# Antibody variants against a fly chitin-binding type-2 domain protein

A helical tyrosine, contacted by both antibody chains, marks the site on this target, a chitin-binding type-2 domain-containing protein from Schizophora. Nearby loops supply tryptophans and acidic residues.

Target sequence: MSSPNKQNTEYAGEPGCKTLEEIHKAFRHFWDPTGYWECKAQGQRAKLKRCPQSQLFSGSKGKCVHYTEWEWSEPEDPPSKP

Starting antibody Fv: VH: QVQLQESGPGLVKPSETLSLTCTVSGFSVSKYHWHWVRQAPGKGLEWLGVILPEGVTQYNTPFTSRLTISVDTSKNQFSLKLSSVTAADTAVYYCARENRGIADHWGQGTLVTVSS VL: EIVLTQSPDFQSVTPKEKVTITCRASQSVGTLLHWYQQKPDQSPKLLIKHASTLQSGIPSRFSGSGSGTDFTLTINSLEAEDAATYYCQQVLDLSWTFGQGTKLEIK

The predicted pose of the binder on its target:
């Protein structure tokens, strides 16, 4: 899958990874459902990860799901920001 | 009730860009997946690509260098541009709505002929 | 890419006979396979979804079976209006693929 053709400079939902509740959790990318943010350790920058082929990140389930089971949900800010 | 209608020029010259628009009524384009499928005369169905919410696209491999699918949420439309066309691109072009892996609504199709 | 191979490519059939069309996938698609009917100058029409579920409004003489790599569309008592081209489609991969089609004609 590929991203849209135009650039986007808005905040994409990257968590700050500053709180314990963010650690070992995945966070929705605000407009690219093929990707998600992951906090590995407190105080480290989140990493952008990709869902496996034909899967999309479900904000409500906190994980990648097959695209046939995916549903859109409203973006929510993570507990902290970078 | 969802309705899809393709529109655009029926004749395109070789080497130029084929441009089509699918106008959607009854539902928001931002809530579903939207596909383009074509069919050359006398041939089978060929999937071209999909656009997801927020404009993320995936294209059939042979078309990745020539195909652009885009969405205009203000007009509730999505579009196809296929560059550098040849006679092999002559086909009926369909737009379709996908709901959870099911193409439940199709446009009527529009024939595009590539000829000098 | 998941390749779908239908059999036969073409069949001339007699009304009231049972017709069977097969679709083989190059890798397992589970039950994520659909069947379409297409008449001349018309858009494809969904017949069977998820290998075996009959779409609303489709006559009960149509049925589908299979899972994994081998799938079958059956028309139990063919009617003249069933002359059309039939396609299978896999939807396991978001990059959809269709079988090459099976054309049925009436003898």
């Amino acid at each position: 899958m590929s991203s849209p053709n135009k650039q986007n400079t808005e905040y994409a939902g990257e968590p700050g990874c500053k709180t314990l509740e963010e650690i070992h959790k995945a966070f929705r990318h605000f407009w690219d459902p093929t990707g998600y943010w992951e906090c590995k350790a407190q105080g480290q920058r989140a990493k952008l990860k990709r869902c496996p082929q034909s899967q999309l990140f479900s904000g409500s389930k906190g994980k990648c799901v097959h695209y046939t089971e995916w549903e859109w949900s409203e973006p929510e800010d993570p507990p902290s920001k970078p | 009730q969802v309705q899809l209608q393709e529109s655009g020029p029926g004749l395109v010259k070789p080497s130029e860009t084929l441009s089509l628009t699918c106008t959607v009524s009854g539902f928001s384009v931002s809530k579903y997946h939207w596909h383009w499928v074509r069919q050359a005369p006398g041939k089978g169905l060929e999937w071209l690509g999909v656009i997801l919410p927020e404009g993320v696209t995936q294209y059939n491999t042979p078309f990745t260098s020539r195909l652009t699918i885009s969405v205009d949420t203000s007009k509730n439309q999505f579009s196809l541009k296929l560059s550098s066309v040849t006679a092999a691109d002559t086909a009926v072009y369909y737009c379709a709505r996908e709901n959870r892996g099911i193409a439940d609504h199709w446009g009527q199709g529009t024939l595009v002929t590539v000829s000098s | 890419e998941i390749v779908l191979t239908q059999s036969p490519d073409f069949q001339s059939v007699t009304p009231k006979e049972k017709v069977t069309i097969t679709c083989r996938a190059s890798q397992s698609v589970g039950t994520l396979l659909h069947w379409y009917q297409q008449k001349p100058d018309q858009s494809p029409k969904l017949l069977i979804k998820h290998a075996s579920t009959l779409q609303s409004g489709i006559p009960s003489r149509f049925s589908g079976s299979g899972s994994g790599t081998d799938f079958t569309l059956t028309i139990n008592s063919l009617e003249a209006e069933d002359a059309a081209t039939y396609y299978c489609q896999q939807v396991l991969d978001l990059s959809w693929t269709f079988g090459q089609g099976t054309k049925l004609e009436i003898k």

All structures and binding effects here are computed, and none has been checked by experiment. Antibody residues carry H: or L: for the heavy or light chain, while target residues, such as that tyrosine, Y67, have no prefix. Numbering is sequential along each chain. Each mutant is made from and compared with the template, the best design so far, which is initially the starting Fv.

1. What does H:P53W/H:G101Y do, when the CDR-H2 proline rests on W70 and the CDR-H3 glycine grazes Y67 and T68? The mutant is predicted to bind far worse, and its placement on the target is uncertain. One or both aromatic side chains may be too large for the space available.

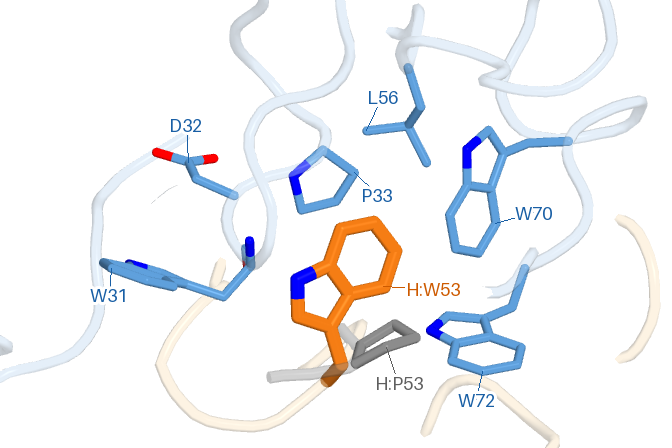
H:P53W is laid onto the template's pose near W31, P33, W70 and W72, with the old side chain gray, the new one orange and target residues blue. Each close-up shows one of several predicted models, with close polar atoms joined by dashes; the text counts only contacts that most of the models share.

2. H:V56 in CDR-H2 lies against P4 and D32, so how does H:V56K fare? It is predicted to bind far worse. No reliable complex emerges to explain why, but despite the nearby acid, a long, charged side chain may fit poorly where compact valine sits.

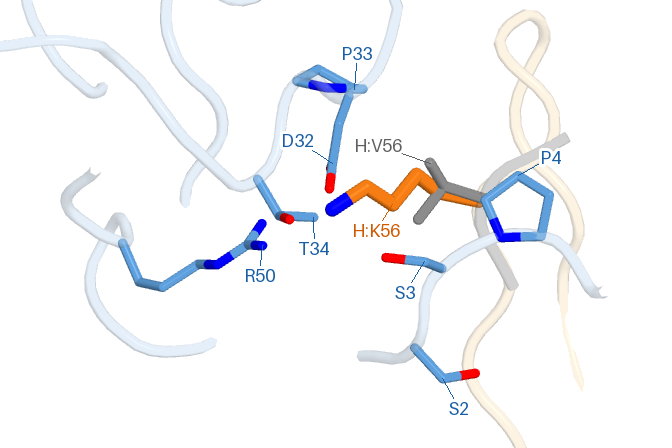
H:V56K is overlaid on the template's pose beside P4, D32 and T34.

3. What follows from H:S30G/H:E54G, where the CDR-H1 serine has no lasting target contact and the CDR-H2 glutamate leans on W31? This mutant is predicted to bind better and becomes the template. H:G30 makes no consistent contact and H:G54 only brushes W31. H:P53 gains contact with W72, while H:V56 leaves P4 and H:T57 loses hydrogen bonds to S2. Removing the glutamate may let the loop settle against the tryptophans, though this pair does not separate the substitutions.

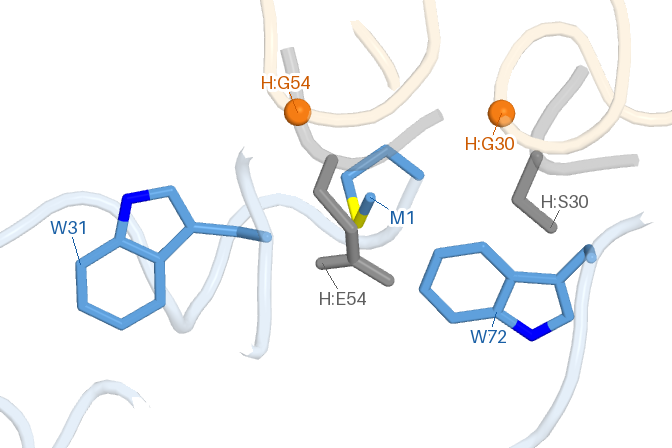
H:S30G/H:E54G is shown with M1, W31 and W72.

4. H:H33 in CDR-H1 lightly touches L56, Y67 and W70; what happens with H:H33L? The mutant is predicted to bind better, and the substitution is carried forward. Leucine packs against L56 and W70, a hydrophobic patch that probably suits it more than it suits polar histidine.

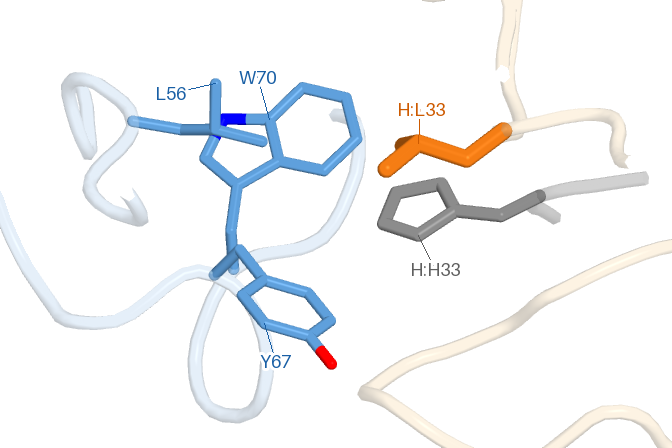
H:H33L appears among L56, Y67 and W70.

5. In CDR-L3, L:L94 rests against S54 and Y67 and hydrogen-bonds to S54 through its backbone. How does L:L94I compare? It is predicted to bind about as well, so the template stays. Isoleucine keeps those contacts, suggesting that either hydrophobic shape fits. Added hydrogen bonds from H:T57 to S2 and L:D93 to Q53 bring no clear benefit.

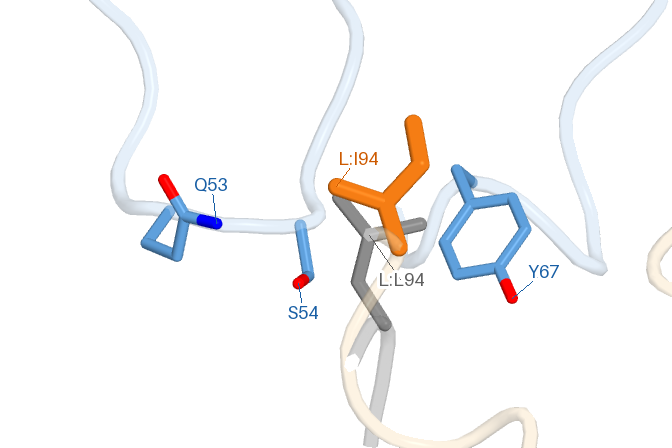
L:L94I is drawn beside Q53, S54 and Y67.

6. What is the effect of H:L33I/H:E98D, given that the leucine contacts L56 and W70 and the CDR-H3 glutamate contacts Y67? The pair is predicted to bind better and forms the new template. H:I33 shifts its packing to Y67, H:D98 stays against that ring, and H:Q58 gains a hydrogen bond to Q53. Both substitutions preserve chemical character, so a closer fit around Y67 is plausible, but neither can be credited alone.

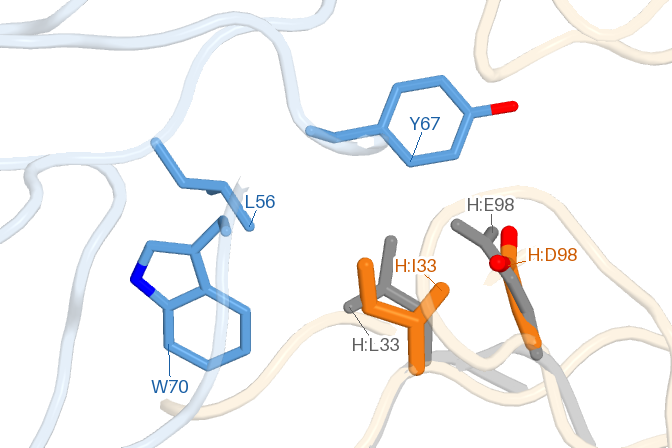
H:L33I/H:E98D is shown with L56, Y67 and W70.

7. In this template, H:G54 shares a backbone-to-backbone hydrogen bond with W31. What does adding a methyl group through H:G54A do? The mutant is predicted to bind worse. Alanine touches W31 but loses the bond, and the contacts of H:I33 with Y67 and H:Q58 with Q53 disappear. Even a small side chain seems to disturb the backbone's close approach.

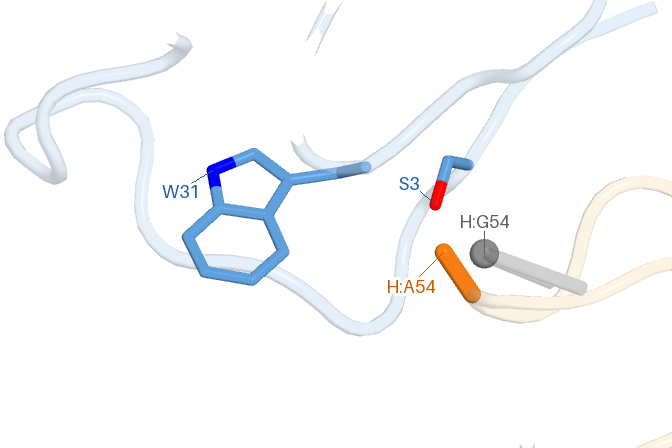
H:G54A is shown near S3 and W31, with the template laid onto the mutant's pose.

8. How does polar H:G54N fare in place of the same glycine and its backbone bond to W31? It is predicted to bind worse. Asparagine hydrogen-bonds to the W31 backbone and contacts W31 and W72, but H:K31 loses its salt bridge to E74, H:I33 leaves Y67 and H:P53 leaves P33. Accommodating the side chain apparently costs more than its new contacts return.

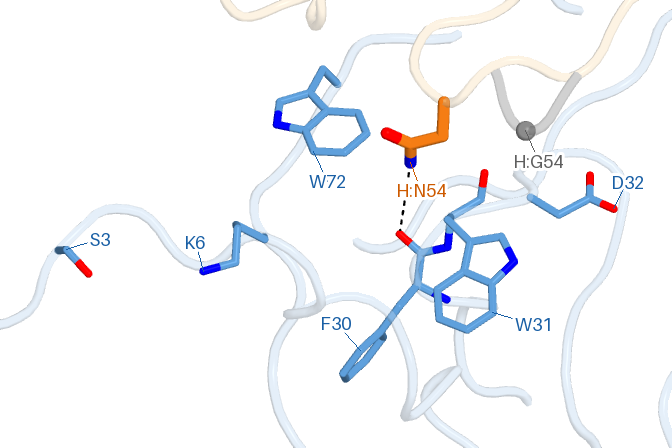
H:G54N appears with W31, D32 and W72.

9. H:R100 in CDR-H3 lies on T68 and forms a salt bridge with E71, while H:G101 skims Y67 and T68. What comes of H:R100E/H:G101N? The mutant is predicted to bind far worse, with no dependable binding geometry. Repulsion between the new glutamate and E71 is a likely cause, although replacing the glycine could also crowd the site.

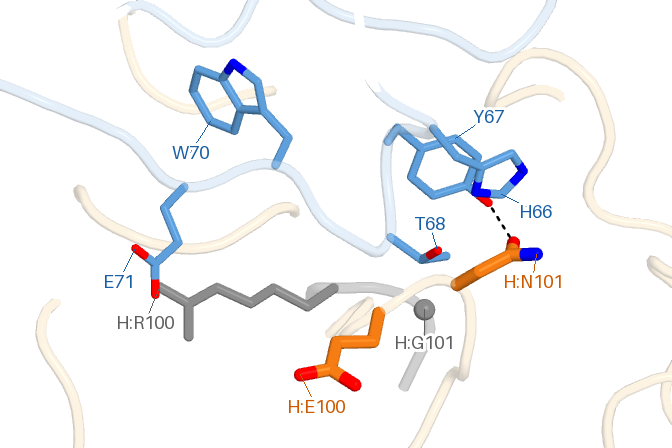
H:R100E/H:G101N is drawn with Y67, T68 and E71.

10. What about H:G55M/L:L94W, which replaces a CDR-H2 glycine lacking regular target contact and the leucine against S54 and Y67? Predicted binding is about the same, and the template is retained. Methionine does not engage the target. Tryptophan keeps leucine's contacts and also reaches Q55 and L56, while L:D93 gains hydrogen bonds to Q53 and S54. These gains may be offset at Y67, which loses its packing with H:D98 and its hydrogen bond with L:W96.

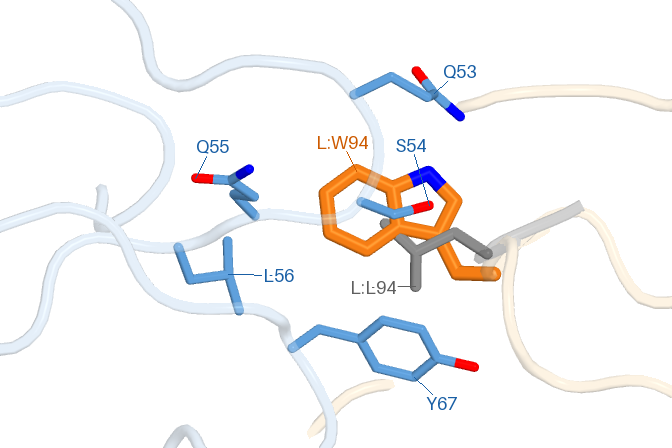
L:L94W is shown alongside S54, Q55, L56 and Y67.

11. H:G54 bonds to W31 and L:V91 in CDR-L3 bonds to Y67, each through its backbone. How does H:G54T/L:V91Y perform? It is predicted to bind far worse. Threonine hydrogen-bonds to the W31 backbone and touches W31, P33 and W72, while tyrosine keeps the Y67 bond and reaches T68. However, H:K31 loses W72 and E74, and H:I33 loses Y67. The losses resemble those with H:G54N and suggest a similar displacement, though the tyrosine may contribute.

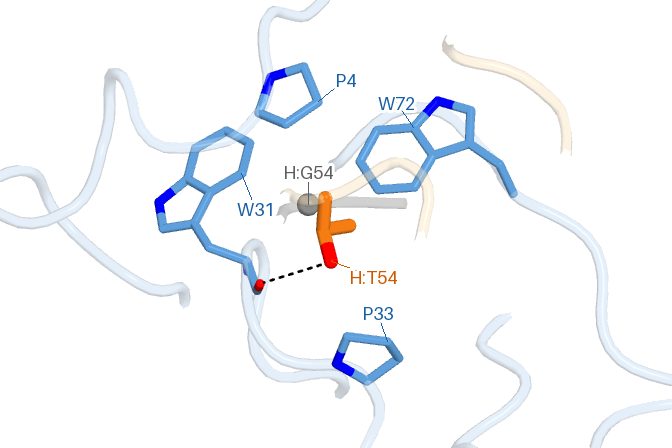
H:G54T is shown near W31, P33 and W72, with the template overlaid on the mutant's pose.

12. What results from H:G30R/H:G54S, where the first glycine just reaches W72 and the second bonds to the W31 backbone? The mutant is predicted to bind worse. Arginine lies against W31, serine touches and hydrogen-bonds to D32 instead of W31, and H:P53 loses P33 and W70. This fits a preference for glycine at H:54, although the arginine's share is unknown.

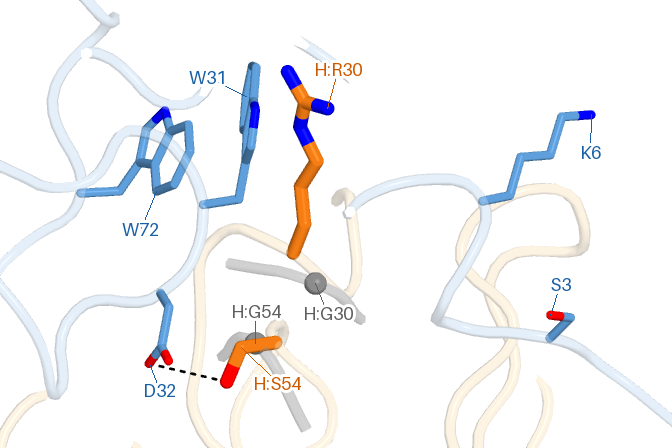
H:G30R/H:G54S appears with W31, D32 and W72.

13. How does L:L94D fare, putting an acid where leucine meets S54 and Y67? This mutant is predicted to bind worse. Aspartate retains the backbone bond to S54 and contact with Y67 but no longer packs against S54. H:Q58 also loses Q53, and H:D98 loses Y67. Partly burying a charge in place of a hydrophobic group is probably costly.

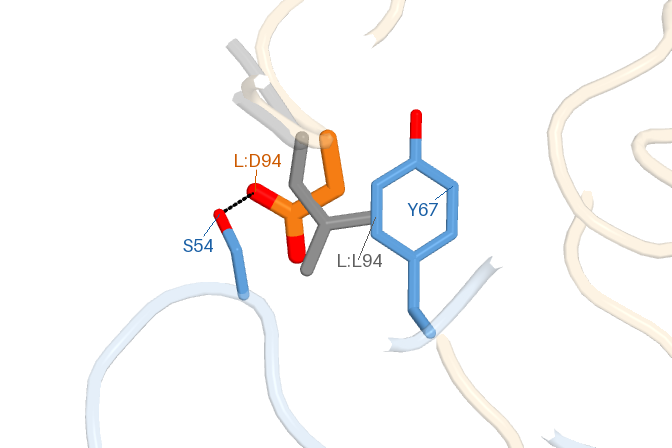
L:L94D is drawn beside S54 and Y67.

14. H:R100 contacts T68 and pairs with E71, so what does H:R100K change? The mutant is predicted to bind about equally well and is not carried forward. Lysine preserves both interactions and also packs against E71, although H:I33 loses Y67. A positive charge with sufficient reach seems to matter more than arginine's particular shape.

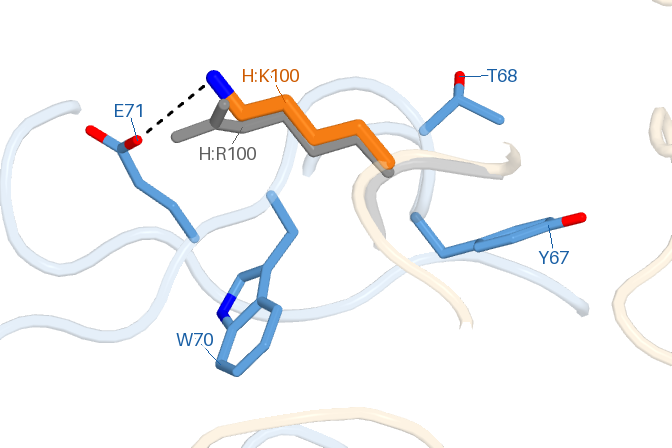
H:R100K is shown with Y67, T68, W70 and E71.

15. What happens with H:Q58L/H:R100N, replacing the CDR-H2 glutamine bonded to Q53 and the arginine that meets T68 and E71? The pair is predicted to bind worse. Leucine finds no stable partner, and asparagine touches T68 and hydrogen-bonds to the backbones of T68 and W70. Those bonds apparently cannot make up for losing the salt bridge, the Q53 bond and the H:I33 contact with Y67, whose separate costs are unresolved.

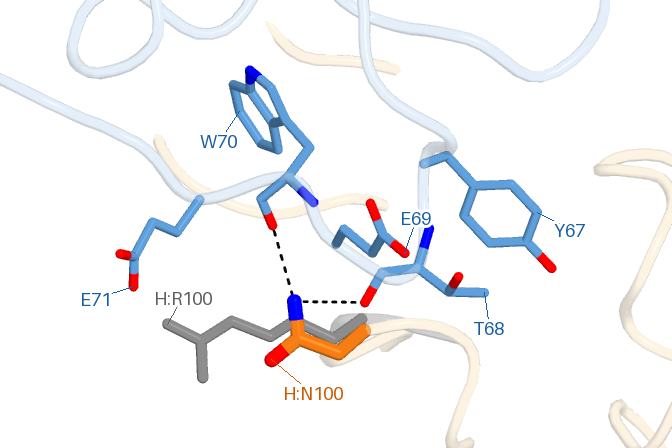
H:R100N appears near T68, W70 and E71.

16. H:G55 has no persistent contact with the target; how does H:G55I compare? It is predicted to bind worse. Isoleucine finds no partner either, yet H:G54 loses its backbone bond to W31, H:P53 leaves P33 and H:I33 leaves Y67. Since methionine is tolerated here alongside L:L94W, the difficulty may be isoleucine's branching next to the backbone, which restricts loop shape.

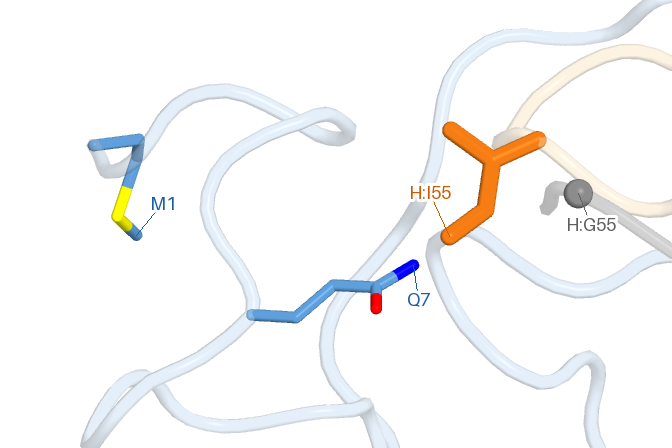
H:G55I is drawn with M1 and Q7.

17. What does H:P53V do where proline sits against P33 and W70? The mutant is predicted to bind worse. Valine keeps W70 and trades P33 for W72. Although H:R100 gains a bond to the T68 backbone, H:G54 loses its bond to W31, H:K31 its salt bridge to E74 and H:D98 its contact with Y67. Proline's ring probably holds CDR-H2 in a shape suited to this surface.

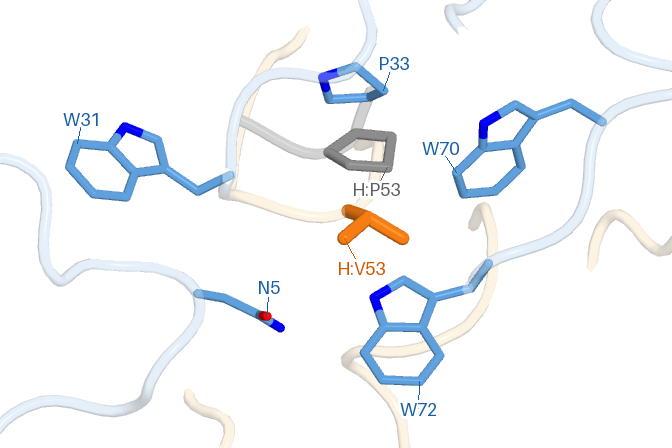
H:P53V is shown among W31, P33, W70 and W72.

18. In CDR-L3, the backbones of L:L92 and L:L94 bond to H66 and S54 respectively, and L:L94 also rests on S54 and Y67. How does L:L92H/L:L94N fare? It is predicted to bind worse. All these interactions persist and L:D93 adds a backbone bond to Y67, so the contacts do not explain the result. Reduced hydrophobicity at L:94 would fit the aspartate result, but the histidine may also matter.

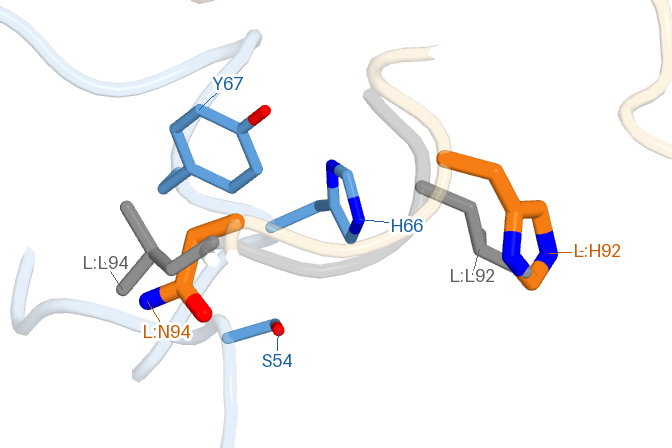
L:L92H/L:L94N appears with S54, H66 and Y67.

The best design overall is mutant 6, which carries H:S30G/H:H33I/H:E54G/H:E98D relative to the start and has an unchanged light chain. It is predicted to bind far better than the starting Fv, and its interface is modelled with confidence.

Final antibody Fv: VH: QVQLQESGPGLVKPSETLSLTCTVSGFSVGKYIWHWVRQAPGKGLEWLGVILPGGVTQYNTPFTSRLTISVDTSKNQFSLKLSSVTAADTAVYYCARDNRGIADHWGQGTLVTVSS VL: EIVLTQSPDFQSVTPKEKVTITCRASQSVGTLLHWYQQKPDQSPKLLIKHASTLQSGIPSRFSGSGSGTDFTLTINSLEAEDAATYYCQQVLDLSWTFGQGTKLEIK

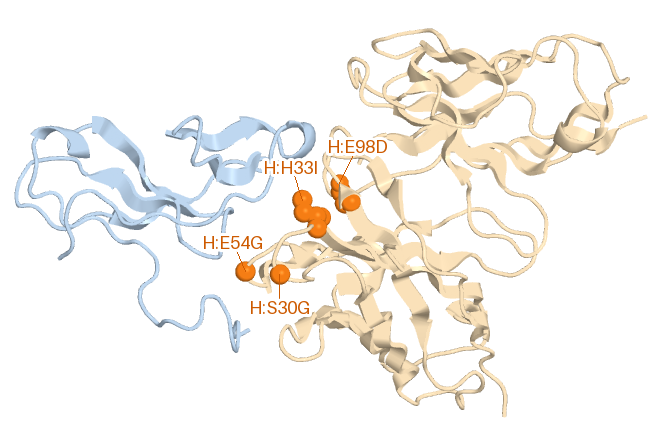
The whole final complex shows the target in pale blue and the antibody in pale orange, with side chains that differ from the start as orange spheres.

The predictions favor a binder that surrounds Y67 with both chains. H:I33, H:D98 and L:L94 pack against it, while L:W96 and the backbone of L:V91 supply hydrogen bonds. An aliphatic side chain suits H:33, with isoleucine paired with aspartate at H:98 the best combination tried. L:94 favors a hydrophobic residue, accepting leucine, isoleucine and, alongside H:G55M, tryptophan. Hydrogen bonds from the CDR-L3 backbone to S54 and H66, and from H:Q58 to Q53, border this core.

Along W31, P33, T34 and W70, the models favor a compact CDR-H2, with proline at H:53, glycine at H:54 for the backbone bond to W31, and valine at H:56. The target's glutamates are met by long, positive side chains: arginine or lysine at H:100 for E71, and H:K31 for E74.

The predictions argue against a side chain at H:54, valine at H:53, isoleucine at H:55, lysine at H:56 and aspartate at L:94. Removing the positive charge at H:100 or enlarging H:G101 or L:V91 also looks unfavorable, though that evidence comes only from paired substitutions. Extra local contacts generally bring no predicted gain when they disturb the packing around Y67 or the close approach to W31.